Interviewer: The target is the Ribosomal protein/NADH dehydrogenase domain-containing protein from Endogonaceae, possibly a single domain of it.

Its sequence: MSKTALLERLTTGLGATKINPSVRKVSLVYSFKGKHNCMGAKHFRRRNLPRLRYANPSVEFIVTKSQVETIVPTLTIEFADETKKVFEVPRMRSEAICRQLLEVAAAESM

The starting antibody Fv, numbered sequentially along each chain: VH: QVQLQQSGADLVRPGASVKLSCTASGFTFTKRYMHWVKQRPEQGLEWIGRIAPRNGNTKYAPKFQDKATLTADTSSNTAYLQLSSLTSEDTAVYYCGRGLHIDSWGQGTTLTVSS VL: DIVMTQSQKLMSTSVGDRVSITCKASQIIKVLVAWYQQKPGQSPKPLIYLALIRFTGVPDRFTGSGSGTDFTLTINNVQSDDLADYFCLQDSKLPETFGAGTKLELK

A model of the two together, with the target as the first chain:
């Protein structure tokens, strides 16, 4: 992939945006054996998350995959004041997962 | 290096009060919760409460609401646990811990309450 | 208060084995569980948070699983250095509560 094509992929589309600087860490856990329950989380990791990482280099983004089929895919947002928001995301489309993150982590003033 | 250095062992009489300390280094003290945990062999680990050093906000387990007072001094990066009206039930090791998931622990302070 | 039950108080194992230590919550807590290791005379050491995520520096042979009420810490290829007490912590609701612990010892 050329440098120009990679940069375009990272800077366009859902997730290519700055989020609230009060967000410290975003964690995604899911099962690669979770089939329909984890399909959206898998696509979110592949499509939306790279854009978020690129746009938000000060935020820590953690992904942990399990081979245990029964894991409920979960998105956790941790804030600088150590409050947290936890979302179970089974069977959610990747776009819906990303919009949920952006809703909670929207930059309030830029 | 994240470090939580706790005050040394203490021997006190019933009815007294004691103030245990936990001095933090290697991170921005005002950005992390500080927790206190009590450990006794027969009762295991018990969460006492936490403080947010930035603004002094505290949360306590109901069991410790009238026993413990948490404070923090941001100029010295030190969290404090004050225990009042001491009884033999307060004999324990006390730990401080850092952060949302308690990702770092102090070395512990042994408190002995004895006449 | 949420009760965290570790039904196994003591587990005997051999070096090289796979061991699973369980923790059951009295109500649904999603993935809001951490696991700690403690050796005699030492402070707890962090292993796992959010049921699955290893703290920095924790070897891959420690893995976590579970959600809802049933949680497991698995130790693959047990080493003599792994002989310790293991306990879970929930932070879904205040007060935070610990399991009573599981002691892992060598056969």
């Amino acid at each position: 992939m050329s440098k120009t094509a990679l940069l375009e992929r990272l800077t366009t589309g859902l997730g290519a945006t700055k989020i609230n600087p009060s967000v410290r860490k975003v964690s995604l856990v899911y099962s690669f054996k979770g089939k329909h329950n984890c399909m959206g989380a898998k696509h979110f990791r592949r499509r939306n998350l790279p854009r978020l990482r690129y746009a938000n280099p000060s935020v820590e983004f953690i992904v942990t995959k399990s081979q245990v089929e029964t894991i409920v895919p979960t998105l956790t947002i941790e804030f600088a004041d150590e409050t947290k928001k936890v979302f179970e995301v089974p069977r959610m489309r990747s776009e819906a997962i990303c919009r949920q993150l952006l809703e909670v982590a929207a930059a309030e003033s830029m | 290096q994240v470090q939580l250095q706790q005050s040394g062992a203490d021997l006190v009489r019933p009815g007294a009060s004691v103030k245990l300390s936990c001095t933090a280094s290697g991170f921005t003290f005002t950005k992390r919760y500080m927790h206190w945990v009590k450990q006794r062999p027969e009762q295991g680990l018990e969460w006492i409460g936490r403080i947010a050093p930035r603004n002094g906000n505290t949360k306590y387990a109901p069991k410790f609401q009238d026993k413990a007072t948490l404070t923090a001094d941001t100029s010295s990066n030190t969290a404090y646990l004050q225990l009042s009206s001491l009884t033999s039930e307060d004999t324990a090791v006390y730990y401080c811990g850092r952060g949302l998931h308690i990702d770092s622990w102090g070395q512990g302070t042994t408190l002995t309450v004895s006449s | 208060d949420i009760v965290m039950t570790q039904s196994q108080k003591l587990m005997s194992t051999s070096v090289g084995d796979r061991v699973s230590i369980t923790c059951k919550a009295s109500q649904i807590i999603k993935v809001l569980v951490a696991w700690y290791q403690q050796k005699p005379g030492q402070s707890p050491k962090p292993l796992i948070y959010l049921a699955l995520i290893r703290f920095t520096g924790v070897p891959d042979r420690f893995t976590g699983s579970g959600s809802g009420t049933d949680f497991t810490l698995t130790i693959n290829n047990v080493q003599s250095d792994d002989l310790a007490d293991y306990f879970c912590l929930q932070d879904s609701k205040l007060p935070e509560t610990f399991g009573a612990g599981t002691k892992l010892e060598l056969k």

Designer: All structures and binding effects here are computed estimates, untested by experiment.

Interviewer: What does heavy-chain Leu100Arg do?

Designer: Leu100, in CDR-H3, rests against target Glu78 and Lys84, and its backbone hydrogen-bonds to Glu82. Predicted affinity falls sharply, and no reliable pose emerges. Arginine may fit poorly here, bringing positive charge beside Lys84. The starting design remains the template.

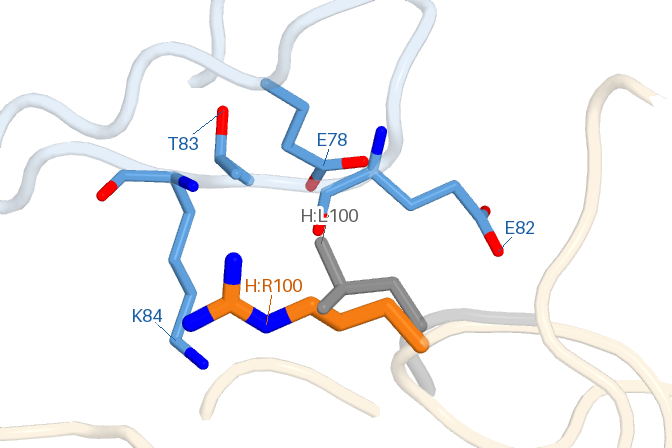
Heavy-chain Leu100Arg overlaid on the template's pose near Glu78, Glu82 and Lys84, with the old side chain gray, the new one orange and target residues blue. Only one of the repeated predictions is pictured each time, with dashes for its possible hydrogen bonds; the text goes by what most predictions agree on, which may be fewer bonds.

Interviewer: How about heavy-chain Gly99Ile with light-chain Tyr49Lys?

Designer: Gly99 only grazes target Glu82, while framework Tyr49 hydrogen-bonds to target Lys25. The candidate scores far below the template and has no dependable placement. Crowding in CDR-H3 or repulsion between the lysines could be responsible.

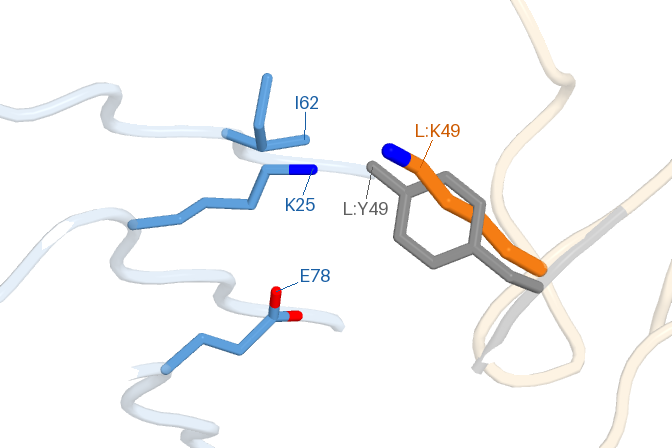
Light-chain Tyr49Lys overlaid on the template's pose near target Lys25, Ile62 and Glu78.

Interviewer: And light-chain Lys30Arg?

Designer: Lys30, in CDR-L1, lies against target Glu88. This candidate is predicted to bind better and becomes the template. Arg30 keeps that contact, touches Val86 and hydrogen-bonds to its backbone. Light-chain Val31 also reaches target Val29, and Leu52 reaches Thr64 and Ser66. Arginine's longer reach and additional donors probably help anchor the loop to the strand.

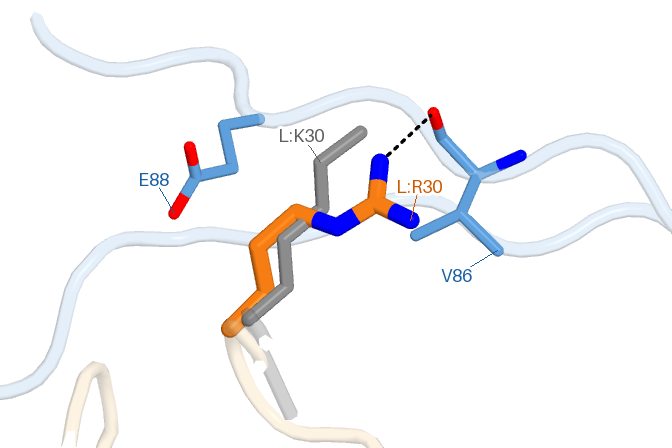
Light-chain Lys30Arg with target Val86 and Glu88.

Interviewer: What about heavy-chain Arg32Ser, Tyr33Trp and Gly99Ser together?

Designer: All three old residues touch target Glu82. Tyr33 also hydrogen-bonds to it through the backbone, and Arg32 sits near the like-charged target Arg24. The candidate underperforms badly in silico, without a trustworthy pose. Reshaping so much around Glu82 may be disruptive, but no replacement can be singled out.

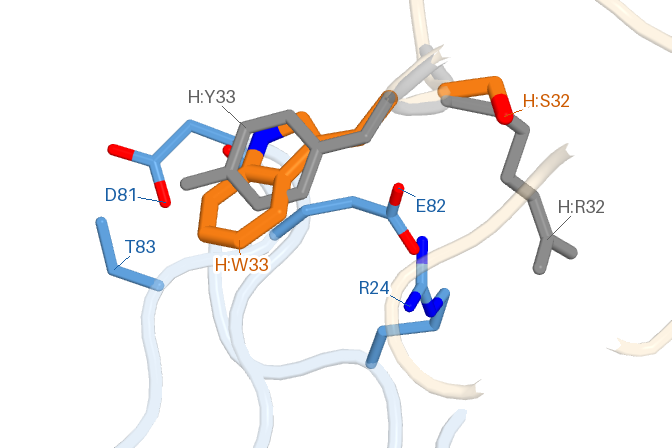
Heavy-chain Tyr33Trp and Arg32Ser overlaid on the template's pose near target Arg24, Asp81 and Glu82.

Interviewer: How do light-chain Leu32Met and Ile53Ser fare?

Designer: Leu32 leans on target Lys84 and Val86, and Ile53, in CDR-L2, covers target Val29 and Ile62. Predicted affinity falls steeply, and the binding position becomes uncertain. A small polar serine would cover that hydrophobic patch poorly, though methionine may contribute too.

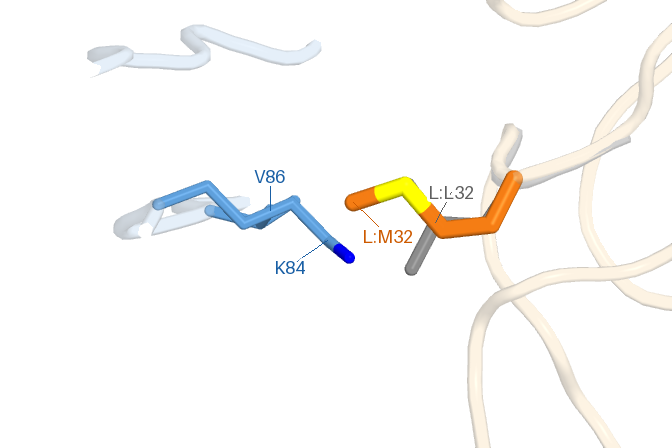
Light-chain Leu32Met overlaid on the template's pose near target Lys84 and Val86.

Interviewer: What happens with light-chain Asp91Leu?

Designer: Asp91, in CDR-L3, makes a backbone hydrogen bond to target Lys84. The candidate is predicted to bind much worse, with no convincing pose. Leucine retains the backbone atoms, so the likely cause is losing a negative charge near that lysine or disturbing the loop's shape.

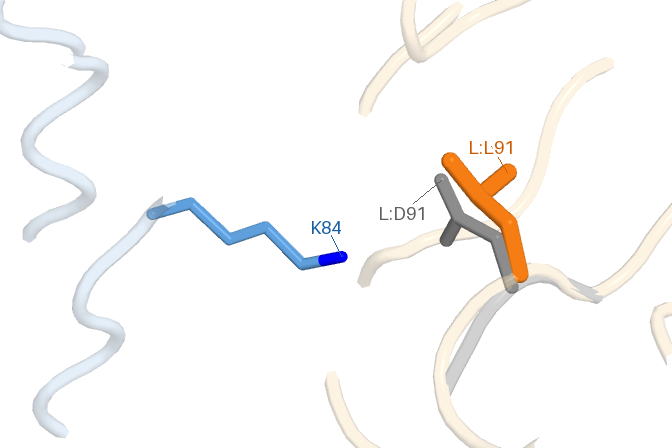
Light-chain Asp91Leu overlaid on the template's pose near target Lys84.

Interviewer: And heavy-chain Tyr33Lys with light-chain Tyr49Asn?

Designer: Tyr33 touches target Glu82 and bonds to it through the backbone, while Tyr49 bonds to Lys25. The pair scores below the template. Lys33 preserves the Glu82 contacts, but Asn49 has no lasting partner, and light-chain Val31 leaves target Val29. Salt bridges do form, from heavy-chain Arg32 to Glu82 and light-chain Asp91 to Lys84. Asparagine may be too short to reach Lys25, though its effect isn't isolated.

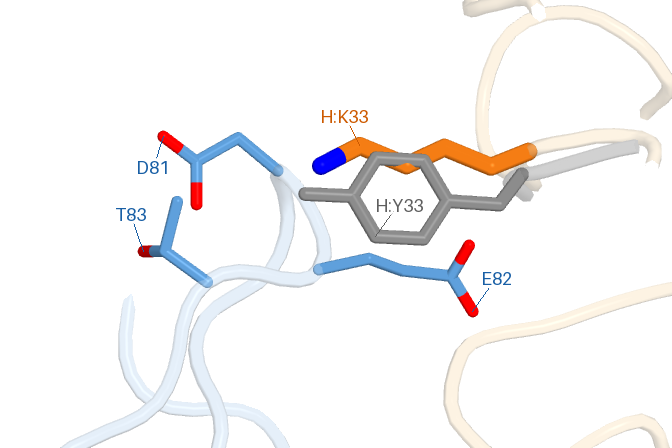
Heavy-chain Tyr33Lys with target Asp81, Glu82 and Thr83.

Interviewer: What does light-chain Leu52Val change?

Designer: Leu52, in CDR-L2, nestles among target Val29, Thr64, Ser66 and Ile71. Predicted affinity falls. Val52 loses Ser66 and keeps the others, while light-chain Ser65 and Ser67 pick up target loop residues Val68 and Val72. The shorter side chain probably fills this spot less well.

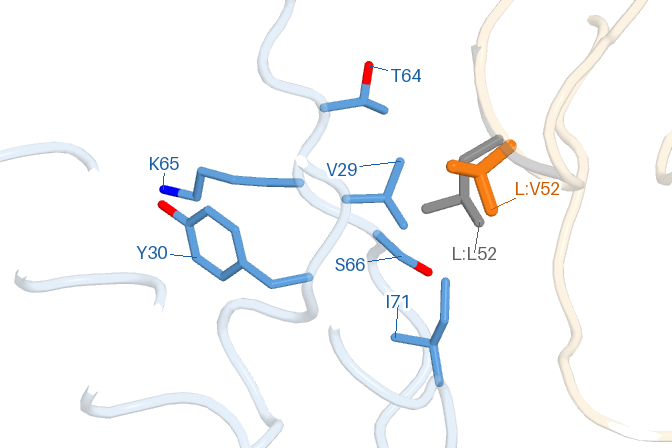
Light-chain Leu52Val with target Val29, Thr64, Ser66 and Ile71.

Interviewer: How about heavy-chain His101Tyr with light-chain Val31Ile?

Designer: His101 lies against target Glu78 and hydrogen-bonds to it, and Val31 touches target Val29 and Thr74. The candidate outperforms the template in silico and takes its place. Both new residues keep those contacts. Salt bridges join heavy-chain Arg32 to Glu82 and light-chain Asp91 to Lys84. Meanwhile, heavy-chain Leu100 and light-chain Leu32 slip off Lys84, and light-chain Leu52 off Thr64. The larger side chains may fit more snugly, but neither earns the credit alone.

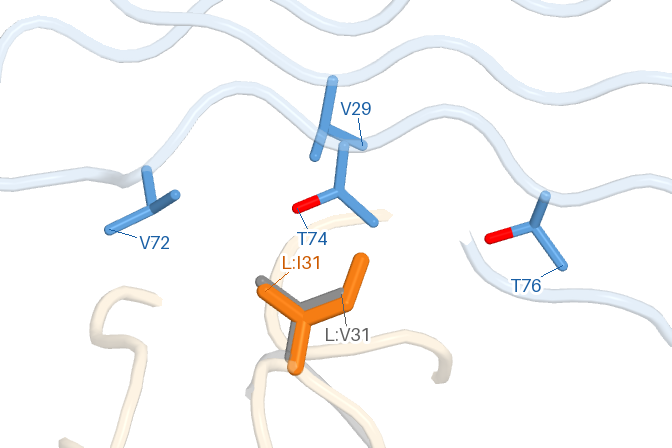
Light-chain Val31Ile with target Val29, Val72, Thr74 and Thr76.

Interviewer: And heavy-chain Arg32Tyr?

Designer: Arg32, in CDR-H1, now forms a salt bridge with target Glu82, though it remains close to Arg24. The candidate is predicted to bind worse. Tyr32 still touches Glu82, and heavy-chain Lys31 gains a backbone hydrogen bond to Arg24. The lost salt bridge apparently matters more than relief from the like charge.

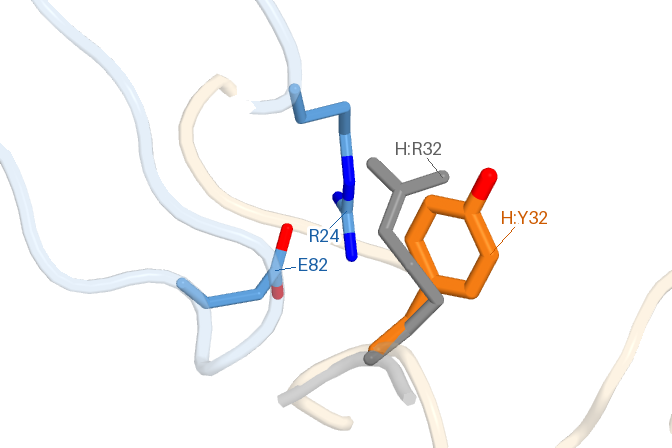
Heavy-chain Arg32Tyr with target Arg24 and Glu82.

Interviewer: What comes of heavy-chain Tyr101Asp with light-chain Leu32Gln and Tyr49Phe?

Designer: Tyr101 bonds to target Glu78, Leu32 touches Val86, and Tyr49 bonds to Lys25. This candidate scores far below the template, and its pose is unreliable. Aspartate could repel Glu78 and phenylalanine lacks the hydroxyl for Lys25, but the effects can't be separated.

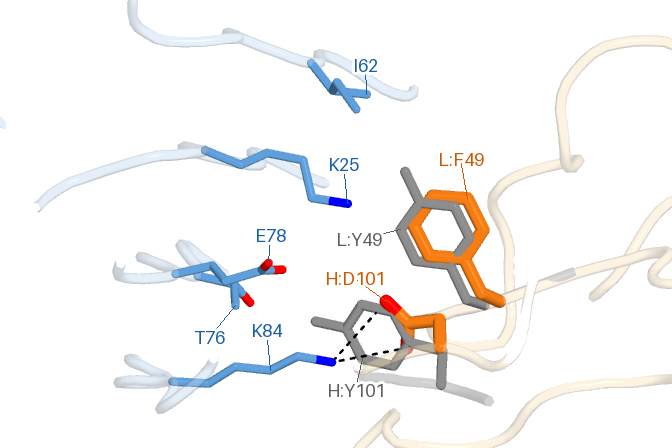
Heavy-chain Tyr101Asp and light-chain Tyr49Phe with target Lys25, Glu78 and Lys84.

Interviewer: And heavy-chain Tyr33Asn and Arg54Lys with light-chain Leu32Glu?

Designer: Tyr33 has its packing and backbone bond with target Glu82, Arg54 in CDR-H2 has no steady partner, and Leu32 touches Val86. Predicted affinity rises, making this the template. Glu32 keeps Val86 and adds a salt bridge to target Lys84, which also gains contact with heavy-chain Tyr101 and a backbone bond from light-chain Asp91. Asn33 retains only the backbone bond, and Lys54 remains unengaged. The new charge pair is a plausible explanation, though all three replacements arrive together.

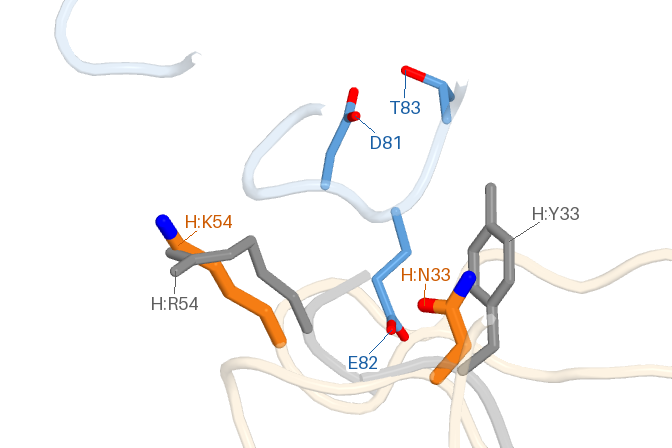
Heavy-chain Tyr33Asn and Arg54Lys with target Asp81, Glu82 and Thr83.

Interviewer: What does light-chain Arg30Trp do?

Designer: Arg30 lies along target Val86 and Glu88 and bonds to the Val86 backbone. The candidate underperforms in silico. Trp30 touches both residues but loses the hydrogen bond, and it has no charge to complement Glu88. Bulk alone seems insufficient here.

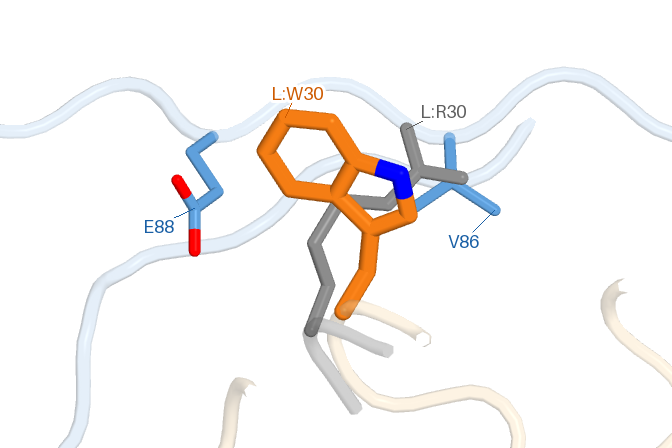
Light-chain Arg30Trp with target Val86 and Glu88.

Interviewer: And light-chain Tyr49Lys by itself?

Designer: Tyr49 still hydrogen-bonds to target Lys25. Predicted affinity falls. Lys49 puts a like charge beside Lys25, and light-chain Ile53 loses target Ile62. Trading a hydrogen bond for repulsion is the likely cost.

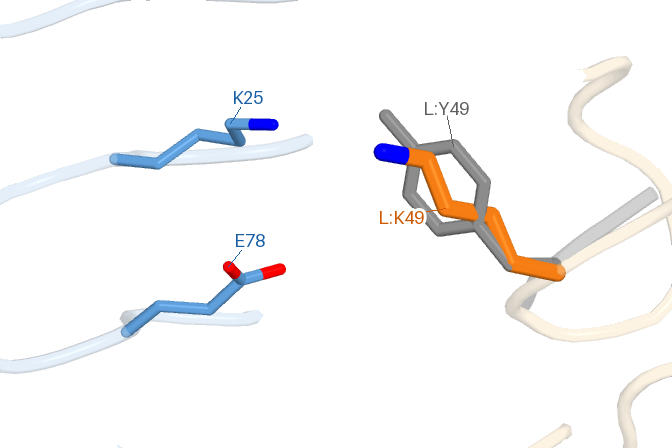
Light-chain Tyr49Lys with target Lys25 and Glu78.

Interviewer: How do heavy-chain Gly99Arg, Leu100Phe and Tyr101Val fare?

Designer: Gly99 skims target Glu82, Leu100 touches Glu78, Glu82 and Lys84, and Tyr101 bonds to Glu78 and touches Lys84. The candidate is predicted to bind far worse. Arg99 forms a salt bridge with Glu78 but approaches target Lys25. Phe100 keeps leucine's contacts, while Val101 makes no stable ones. Repulsion and the missing tyrosine may outweigh the new bridge.

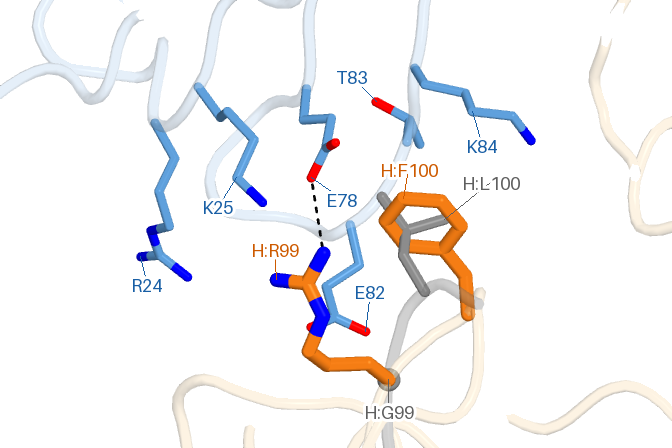
Heavy-chain Leu100Phe and Gly99Arg with target Lys25, Glu78, Glu82 and Lys84.

Interviewer: What about heavy-chain Arg32Gly with light-chain Tyr49Trp and Ile53Val?

Designer: Arg32 pairs with target Glu82, Tyr49 bonds to Lys25, and Ile53 covers Val29, Ile62 and Thr64. The candidate underperforms heavily in silico and finds no credible pose. Glycine cannot make the salt bridge, tryptophan lacks the hydroxyl and valine offers less surface, so any of them could contribute.

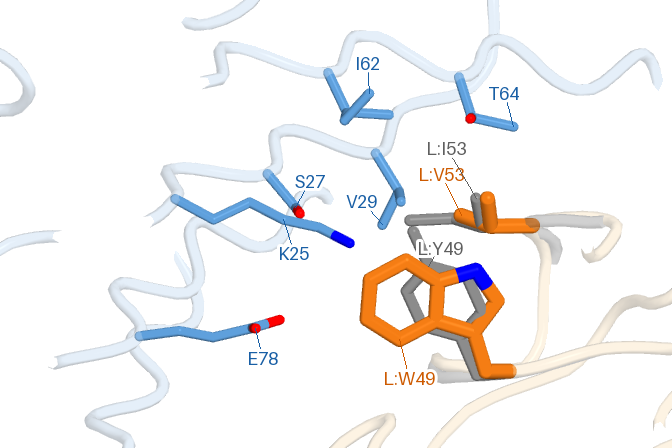
Light-chain Tyr49Trp and Ile53Val overlaid on the template's pose near target Lys25, Val29, Ile62 and Thr64.

Interviewer: And heavy-chain Arg32Asn and Gly99Tyr with light-chain Glu32Leu?

Designer: Arg32 and Glu32 form salt bridges with target Glu82 and Lys84 respectively, and Gly99 brushes Glu82. The candidate scores far below the template. Asn32 hydrogen-bonds to target Arg24, Tyr99 bonds to Glu78 and touches Arg24 and Glu82, and Leu32 rests on Lys84 and Val86. These contacts apparently cannot make up for the lost salt bridges, and tyrosine may also strain the loop.

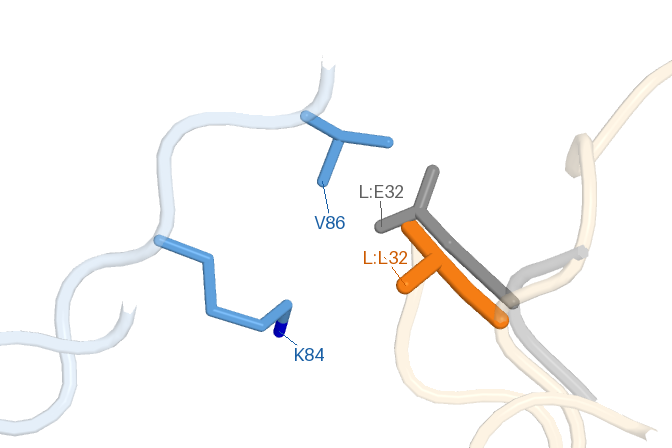
Light-chain Glu32Leu with target Lys84 and Val86.

Interviewer: Which design is best overall?

Designer: The one carrying heavy-chain Tyr33Asn, Arg54Lys and His101Tyr with light-chain Lys30Arg, Val31Ile and Leu32Glu. It is predicted to bind far better than the starting design, with a confidently modeled interface.

Its sequence: VH: QVQLQQSGADLVRPGASVKLSCTASGFTFTKRNMHWVKQRPEQGLEWIGRIAPKNGNTKYAPKFQDKATLTADTSSNTAYLQLSSLTSEDTAVYYCGRGLYIDSWGQGTTLTVSS VL: DIVMTQSQKLMSTSVGDRVSITCKASQIIRIEVAWYQQKPGQSPKPLIYLALIRFTGVPDRFTGSGSGTDFTLTINNVQSDDLADYFCLQDSKLPETFGAGTKLELK

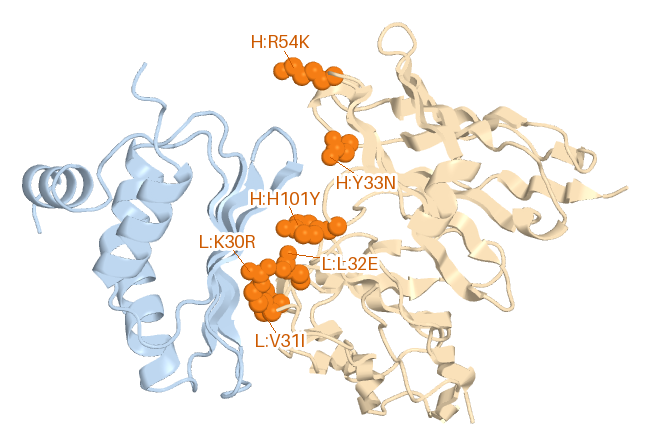
The whole final complex, with the target pale blue, the binder pale orange and side chains that differ from the start as orange spheres.

Interviewer: What does this target want from a binder?

Designer: The predictions favor matched charges and hydrogen bonds along its strands. On the heavy chain, that means Arg32 facing target Glu82, Leu100 packed between Glu78 and Lys84, and Tyr101 bonding to Glu78. On the light chain, it means Arg30 at target Val86 and Glu88, Tyr49 at Lys25, and acidic Glu32 and Asp91 around Lys84.

They also favor hydrophobic cover from light-chain Ile31, Leu52 and Ile53 over target Thr74, Val29, Ile71 and Ile62. Support for Tyr101, Ile31, Glu32 and Ile53 comes only from combined replacements.

The predictions argue against positive charge at heavy-chain 100 or light-chain 49, shortening light-chain Leu52, and trading heavy-chain Arg32 or light-chain Arg30 or Asp91 for uncharged bulk. Heavy-chain Gly99 looks safest left alone, since every candidate enlarging it scores far below its template, although always alongside other replacements.